# Mutating a nanobody against a hydrogenase maturation protease

The target is a hydrogenase maturation protease from Hymenobacteraceae.

Target sequence: MNGQETKQTLLIGIGNSAREDDGLGWAFVERVEQEAYFNGDCIYKFQLNLEDADLISKYKLVVFVDAHKGELPEGFRWNRCIPAAGAGFSTHQLEPQSVLYLCQQLYNVQPQAFILVIQGYKWALREGLSLKALGHMGSALKGFMTWIDGYRQEIHGLERRKQ

Starting nanobody, numbered sequentially along the chain: QVQLVESGGGLAKPGGSLRLSCVATGTIDRILSLGWYRQAPGKDRELVAEIIVRISTNYADSVKGRFTISRDDAKNAVYLQMSDLKSEDTAVYYCNILALSRRRGSLEVLPYWGQGTRVTVSS

All structures and binding effects here are computed predictions rather than experimental measurements.

## The CDR2 and CDR3 loops

Would I52F, S56F and L107F together disrupt the starting nanobody's binding?

Prediction: Yes, severely. Binder Ile52 originally rests against target Trp78, Asn79 and Phe114, binder Ser56 hydrogen-bonds to the Trp78 backbone, and binder Leu107 lies against target Gly150 and Tyr151. The phenylalanines may be too bulky, but the mutant cannot be placed reliably. The starting nanobody remains the working design, on which the next mutant is built.

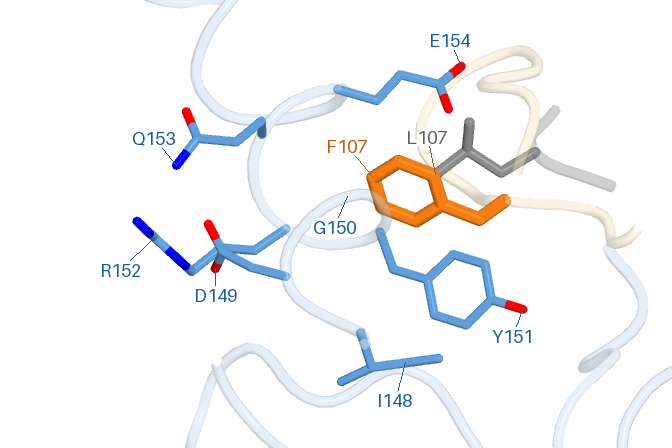
L107F overlaid on the earlier pose near target Gly150 and Tyr151, with the old side chain gray, the new one orange and target residues blue. Only one of the repeated predictions is pictured each time, with dashes for its possible hydrogen bonds; the description keeps to bonds found in a majority of the models.

Compared with the working design, does the V53P and S101A mutant have improved binding?

Prediction: Yes, binding improves. Binder residue 53 only grazes target Trp147 before and after, and residue 101 has no stable contact either way. Contacts elsewhere in CDR3 rearrange without clearly explaining the gain, though proline may stiffen CDR2. Both mutations carry forward.

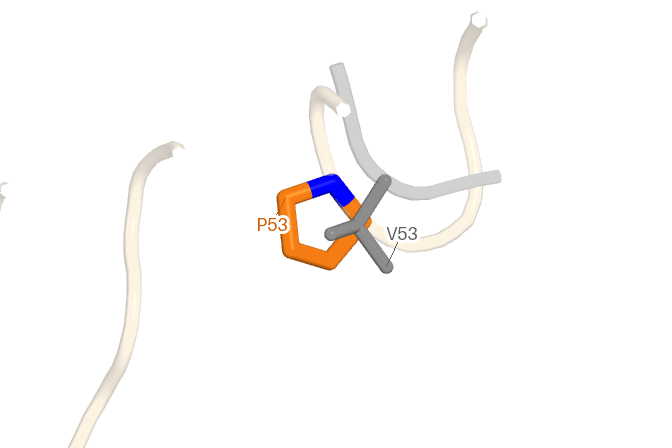
V53P, with no target residue near enough to be drawn.

Is I55G better, worse or the same for binding?

Prediction: Far worse. Binder Ile55 covers target Trp78, Gly143 and Trp147, and with glycine there is no dependable binding pose. Removing the side chain probably leaves this hydrophobic patch uncovered.

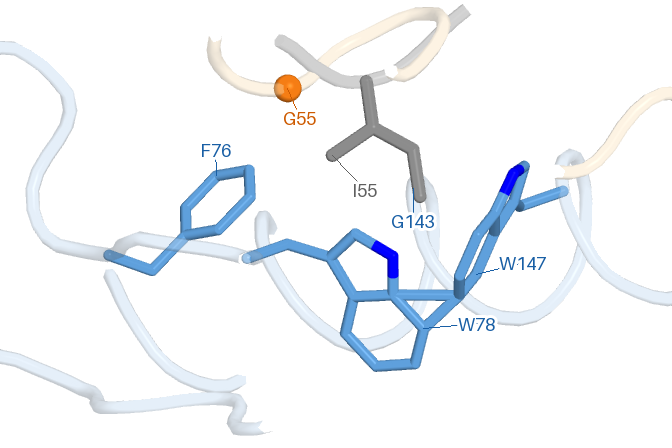
I55G with target Phe76, Trp78, Gly143 and Trp147.

## Around target Arg80 and Phe114

Does the S33Y mutant bind more tightly than the working design?

Prediction: No, about as tightly. Binder Ser33 touches target Arg80 and Phe114 and hydrogen-bonds to the arginine. Tyrosine loses the bond but still touches both, so its ring may compensate. The working design keeps serine.

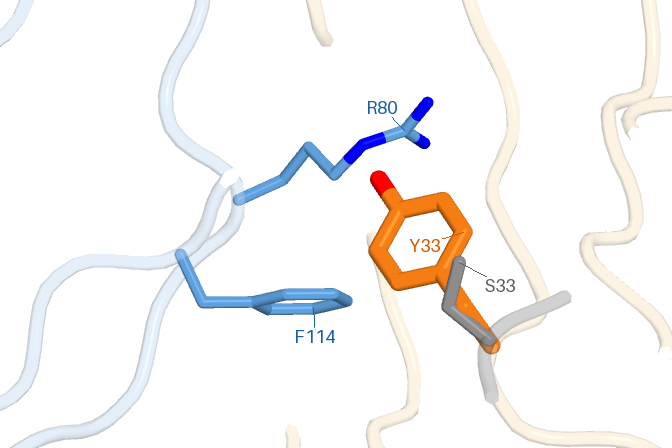
S33Y beside target Arg80 and Phe114.

Would L98G with P111K count as affinity maturation?

Prediction: No, affinity erodes sharply. Binder Leu98 sits against target Arg80, Gln112 and Phe114, while binder Pro111 just brushes Gln112. The mutant has no reliable pose. Glycine could leave a cavity and lysine could repel Arg80, but their effects cannot be separated.

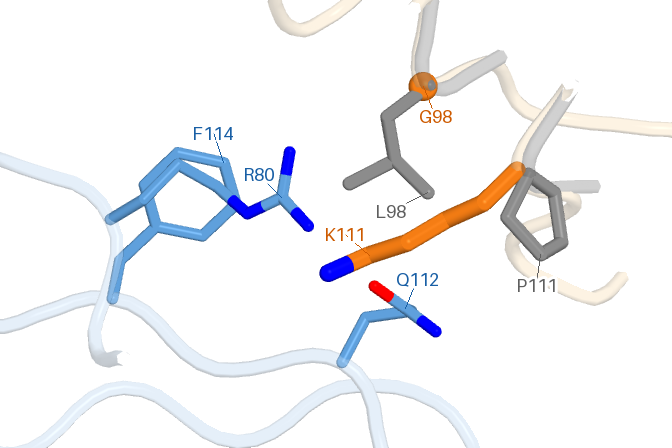
L98G and P111K overlaid on the earlier pose, with target Arg80, Gln112 and Phe114.

## Binder position 32 and target Trp147

Would L32F, I52L and S56Y disrupt binding?

Prediction: Yes, badly. Binder Leu32 meets target Trp147 through side-chain contact and a backbone hydrogen bond, while binder Ile52 and Ser56 hold the strand around target Trp78. Reshaping them all leaves no convincing complex and no single culprit.

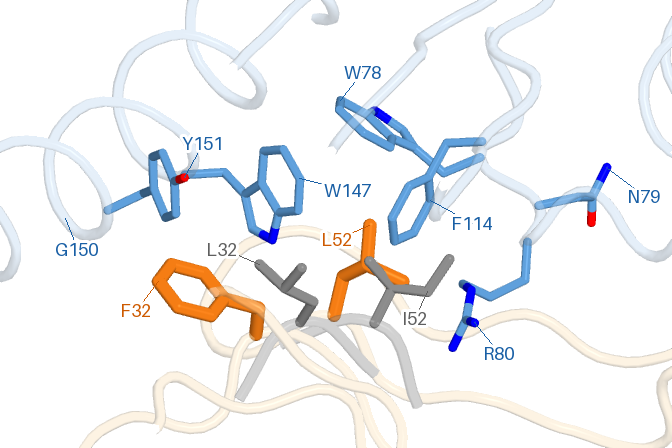
I52L and L32F near target Trp78, Asn79, Phe114 and Trp147.

Does combining L32F, S33D and L107Q improve on the working design?

Prediction: No, binding declines. Binder Phe32 keeps the Trp147 interactions and reaches target Tyr151, binder Asp33 forms a salt bridge with target Arg80, and binder residue 107 moves from target Gln8 to Leu158. However, the pose shifts, separating binder Ile52 from Trp147 and binder Val109 from target Lys60 and Gln112. These losses may outweigh the gains.

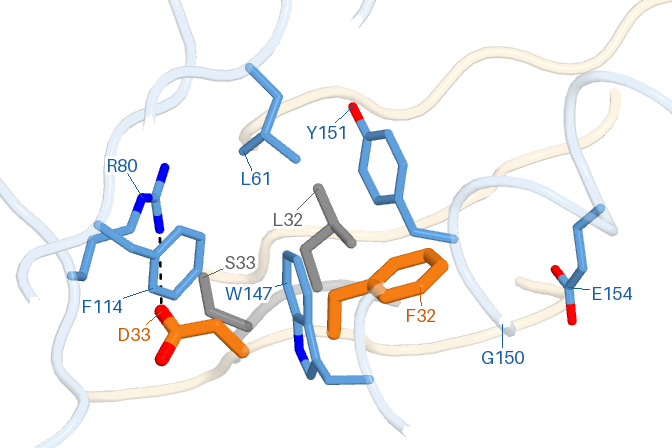
L32F and S33D with target Arg80, Phe114, Trp147 and Tyr151.

Is L32I with N96Y better, worse or the same?

Prediction: Much worse. Isoleucine moves the branch point of the side chain facing target Trp147, and tyrosine replaces the binder asparagine that hydrogen-bonds to target Arg80. Either could explain why no clear pose emerges.

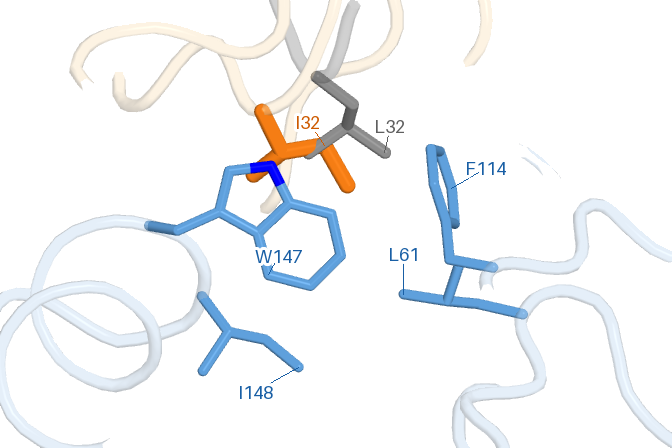
L32I among target Leu61, Phe114, Trp147 and Ile148.

Does L32W alone make the nanobody bind more tightly?

Prediction: No, far less tightly. Leucine fits against target Trp147, whereas the tryptophan mutant cannot be positioned with confidence. Its large double ring probably does not suit the available space.

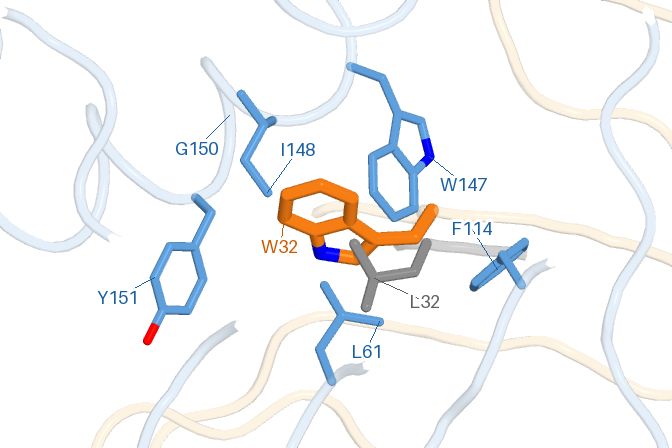
L32W near target Phe114, Trp147 and Tyr151.

Would L32V, N58V and L98Q mature affinity?

Prediction: No, affinity falls steeply. The mutations shorten the side chain against target Trp147, remove the amide that bonds to the backbone of target Trp78, and put a polar group beside target Phe114. With no trustworthy pose, each remains a possible cause.

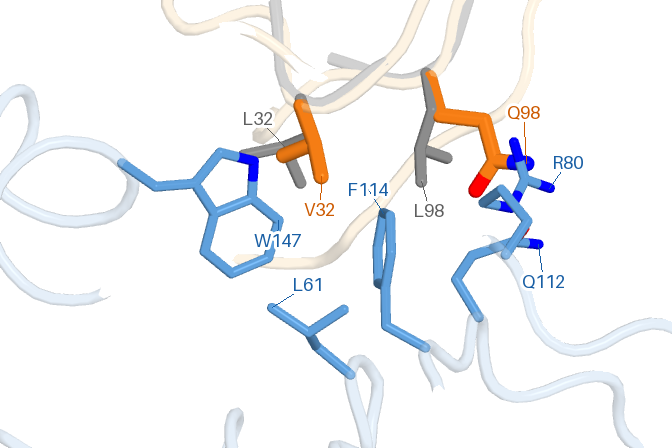
L32V and L98Q overlaid on the earlier pose, with target Arg80, Gln112, Phe114 and Trp147.

## The target strand from Trp78 to Arg80

Would E50Y disrupt binding?

Prediction: Yes, severely. Binder Glu50 lies along target Asn79 and Arg80 and hydrogen-bonds to the Arg80 backbone. Tyrosine yields no settled pose, perhaps because its rigid ring cannot reproduce that polar fit.

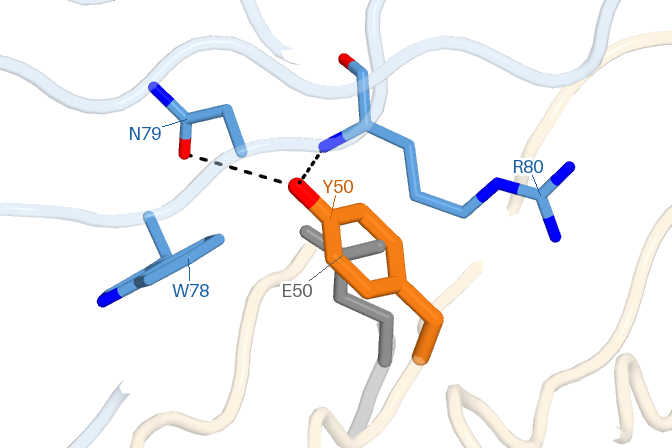
E50Y beside target Trp78, Asn79 and Arg80.

Compared with the working design, does S33G improve binding?

Prediction: No, binding declines. Glycine gives up serine's hydrogen bond to target Arg80 and its contact with target Phe114. Since tyrosine is tolerated without that bond, the loss of side-chain contact altogether is the likelier problem.

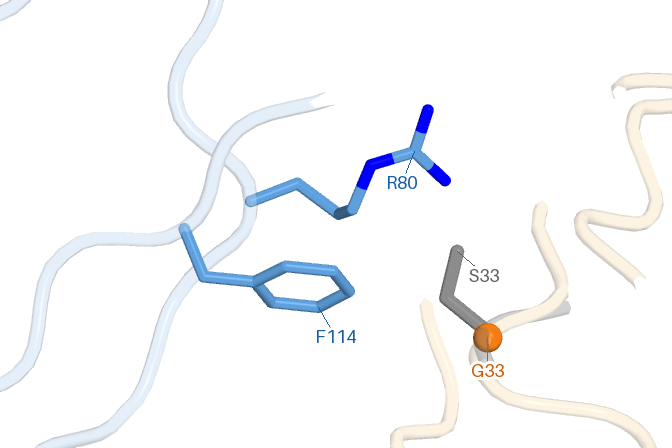
S33G with target Arg80 and Phe114.

Is the S33Q, P53S and N58S mutant better, worse or the same?

Prediction: Far worse. The mutations lengthen the side chain facing target Arg80, remove the CDR2 proline, and shorten a residue that bonds to the backbone of target Trp78. The modelled complex is too uncertain to show which matters.

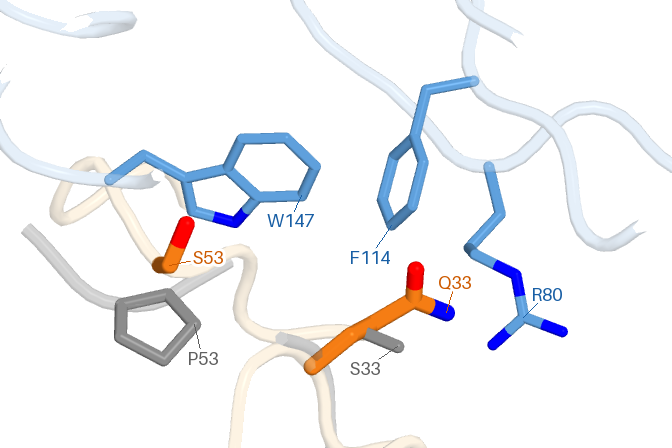
S33Q and P53S overlaid on the earlier pose, with target Arg80, Phe114 and Trp147.

## Along the target helix

Does the L100P mutant bind more tightly?

Prediction: Yes, more tightly. Binder Leu100 touches target Ile148, whereas proline lies against target Tyr151 and Glu154. Binder Arg30 also gains a hydrogen bond to target Gln153 and contact with Glu154. Proline may shape CDR3 to suit the helix, outweighing some lost contacts and the approach of binder Asp29 to the like-charged Glu154. L100P joins the working design.

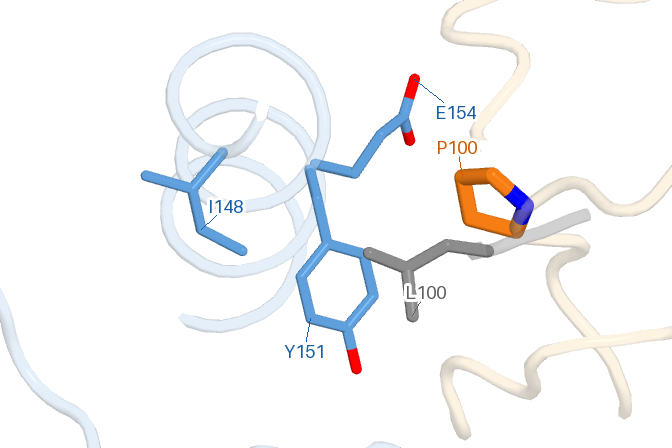
L100P with target Ile148, Tyr151 and Glu154.

Would L32F with P100R be an affinity-maturing change?

Prediction: No, it erodes affinity greatly. Binder Phe32 adds contact with target Gly150 and Tyr151. Binder Arg100 bonds to the Gly150 backbone but abandons proline's contacts, and binder Arg30 loses its bond to target Gln153. The fit along the helix may suffer from either mutation.

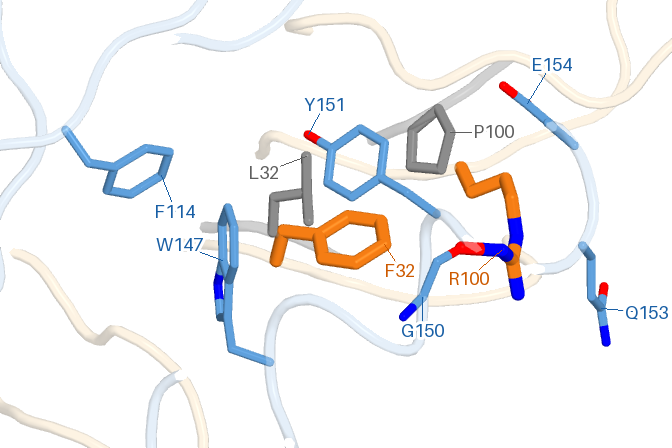
L32F and P100R near target Trp147, Gly150, Tyr151 and Glu154.

Would R54V with I55G disrupt binding?

Prediction: No, binding looks undisturbed. Binder Arg54 touches target Thr146, but valine takes over target Trp78, Gly143 and Trp147, the patch that binder Ile55 vacates. This handover probably explains why I55G is tolerated here but not alone. The working design stays unchanged.

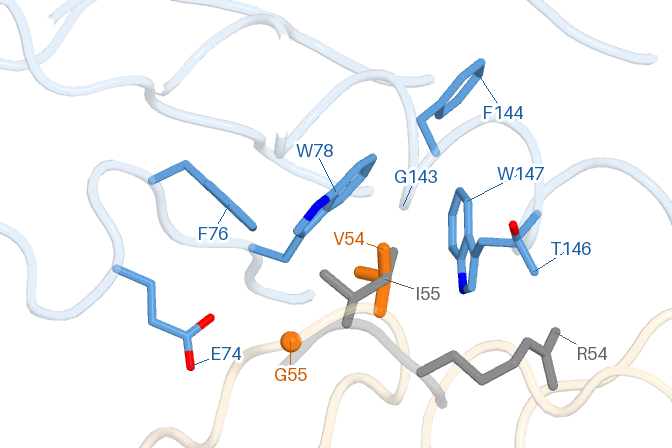
R54V and I55G with target Trp78, Gly143, Thr146 and Trp147.

## Target Arg80 and the neighbouring surface

Does S33D alone improve binding over the working design?

Prediction: No, binding declines. Aspartate turns serine's hydrogen bond with target Arg80 into a salt bridge, but binder Arg30 and Leu107 lose hydrogen bonds to target Gln153 and Lys60, respectively. The bridge may not repay those losses and the cost of stripping water from a charged group.

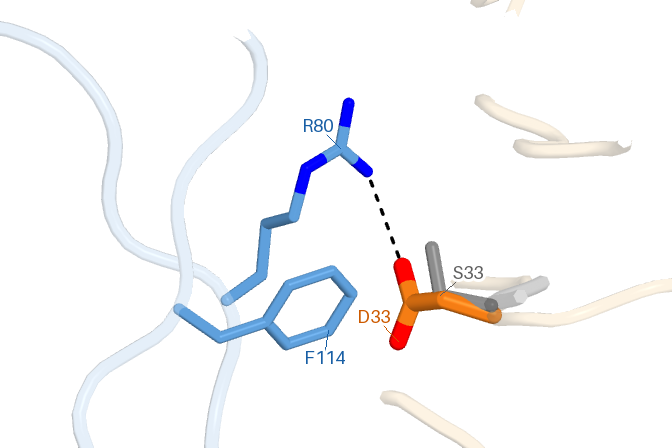
S33D beside target Arg80 and Phe114.

Is the R54Y, I55G and P111D mutant better, worse or the same?

Prediction: Far better. Binder Tyr54 keeps arginine's contact with target Thr146 and extends across Gly143 and Trp147, while binder Gly55 only skims the surface. Binder Asp111 replaces proline's glancing contacts with a salt bridge to target Arg80 and a hydrogen bond to target Gln112. Aromatic cover and charge pairing may both help, although neither is tested alone. All three mutations are kept.

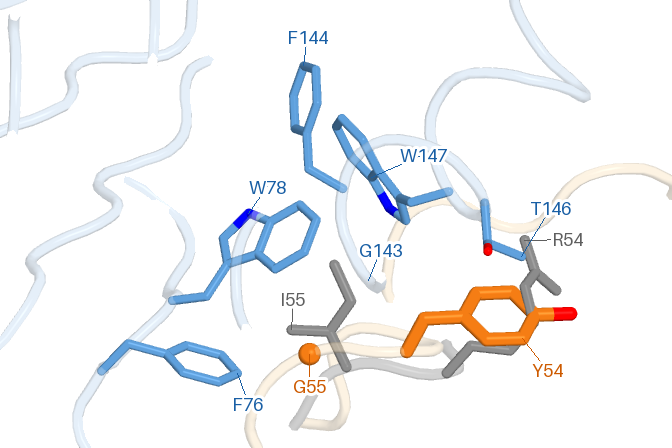
I55G and R54Y with target Trp78, Gly143, Thr146 and Trp147.

## The whole interface

The best design overall carries V53P, R54Y, I55G, L100P, S101A and P111D, and is predicted to bind far better than the starting nanobody.

Final sequence: QVQLVESGGGLAKPGGSLRLSCVATGTIDRILSLGWYRQAPGKDRELVAEIIPYGSTNYADSVKGRFTISRDDAKNAVYLQMSDLKSEDTAVYYCNILAPARRRGSLEVLDYWGQGTRVTVSS

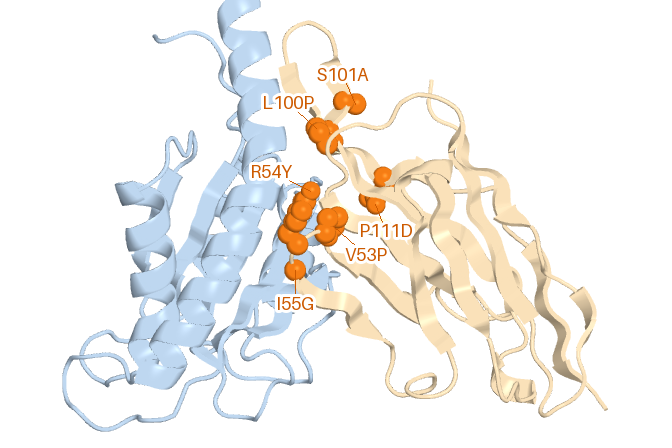
The final complex, with the target pale blue, the binder pale orange and side chains that differ from the start as orange spheres.

The predictions favor hydrophobic cover around target Trp78, Gly143 and Trp147. On the binder, that means leucine at 32, isoleucine at 52, and either Ile55 or a valine or tyrosine at 54 beside Gly55. They also favor binder Pro100 against the helix, and Pro53 with Ala101 as a pair.

Along the target's strands, the favored binder keeps Glu50, Ser56 and Asn58 for hydrogen bonds to the backbone. It meets target Arg80 with a neutral Ser33, a nonpolar Leu98 and, in the best combination, an acidic Asp111.

The predictions argue against tryptophan at binder position 32, tyrosine at 50, glycine or aspartate at 33, and removing Ile55 without replacing its cover. Every mutant that replaces Leu32 or Leu98 fares worse, though most carry other mutations too. A new salt bridge is not enough by itself, and has to be judged alongside what the rest of the interface gives up.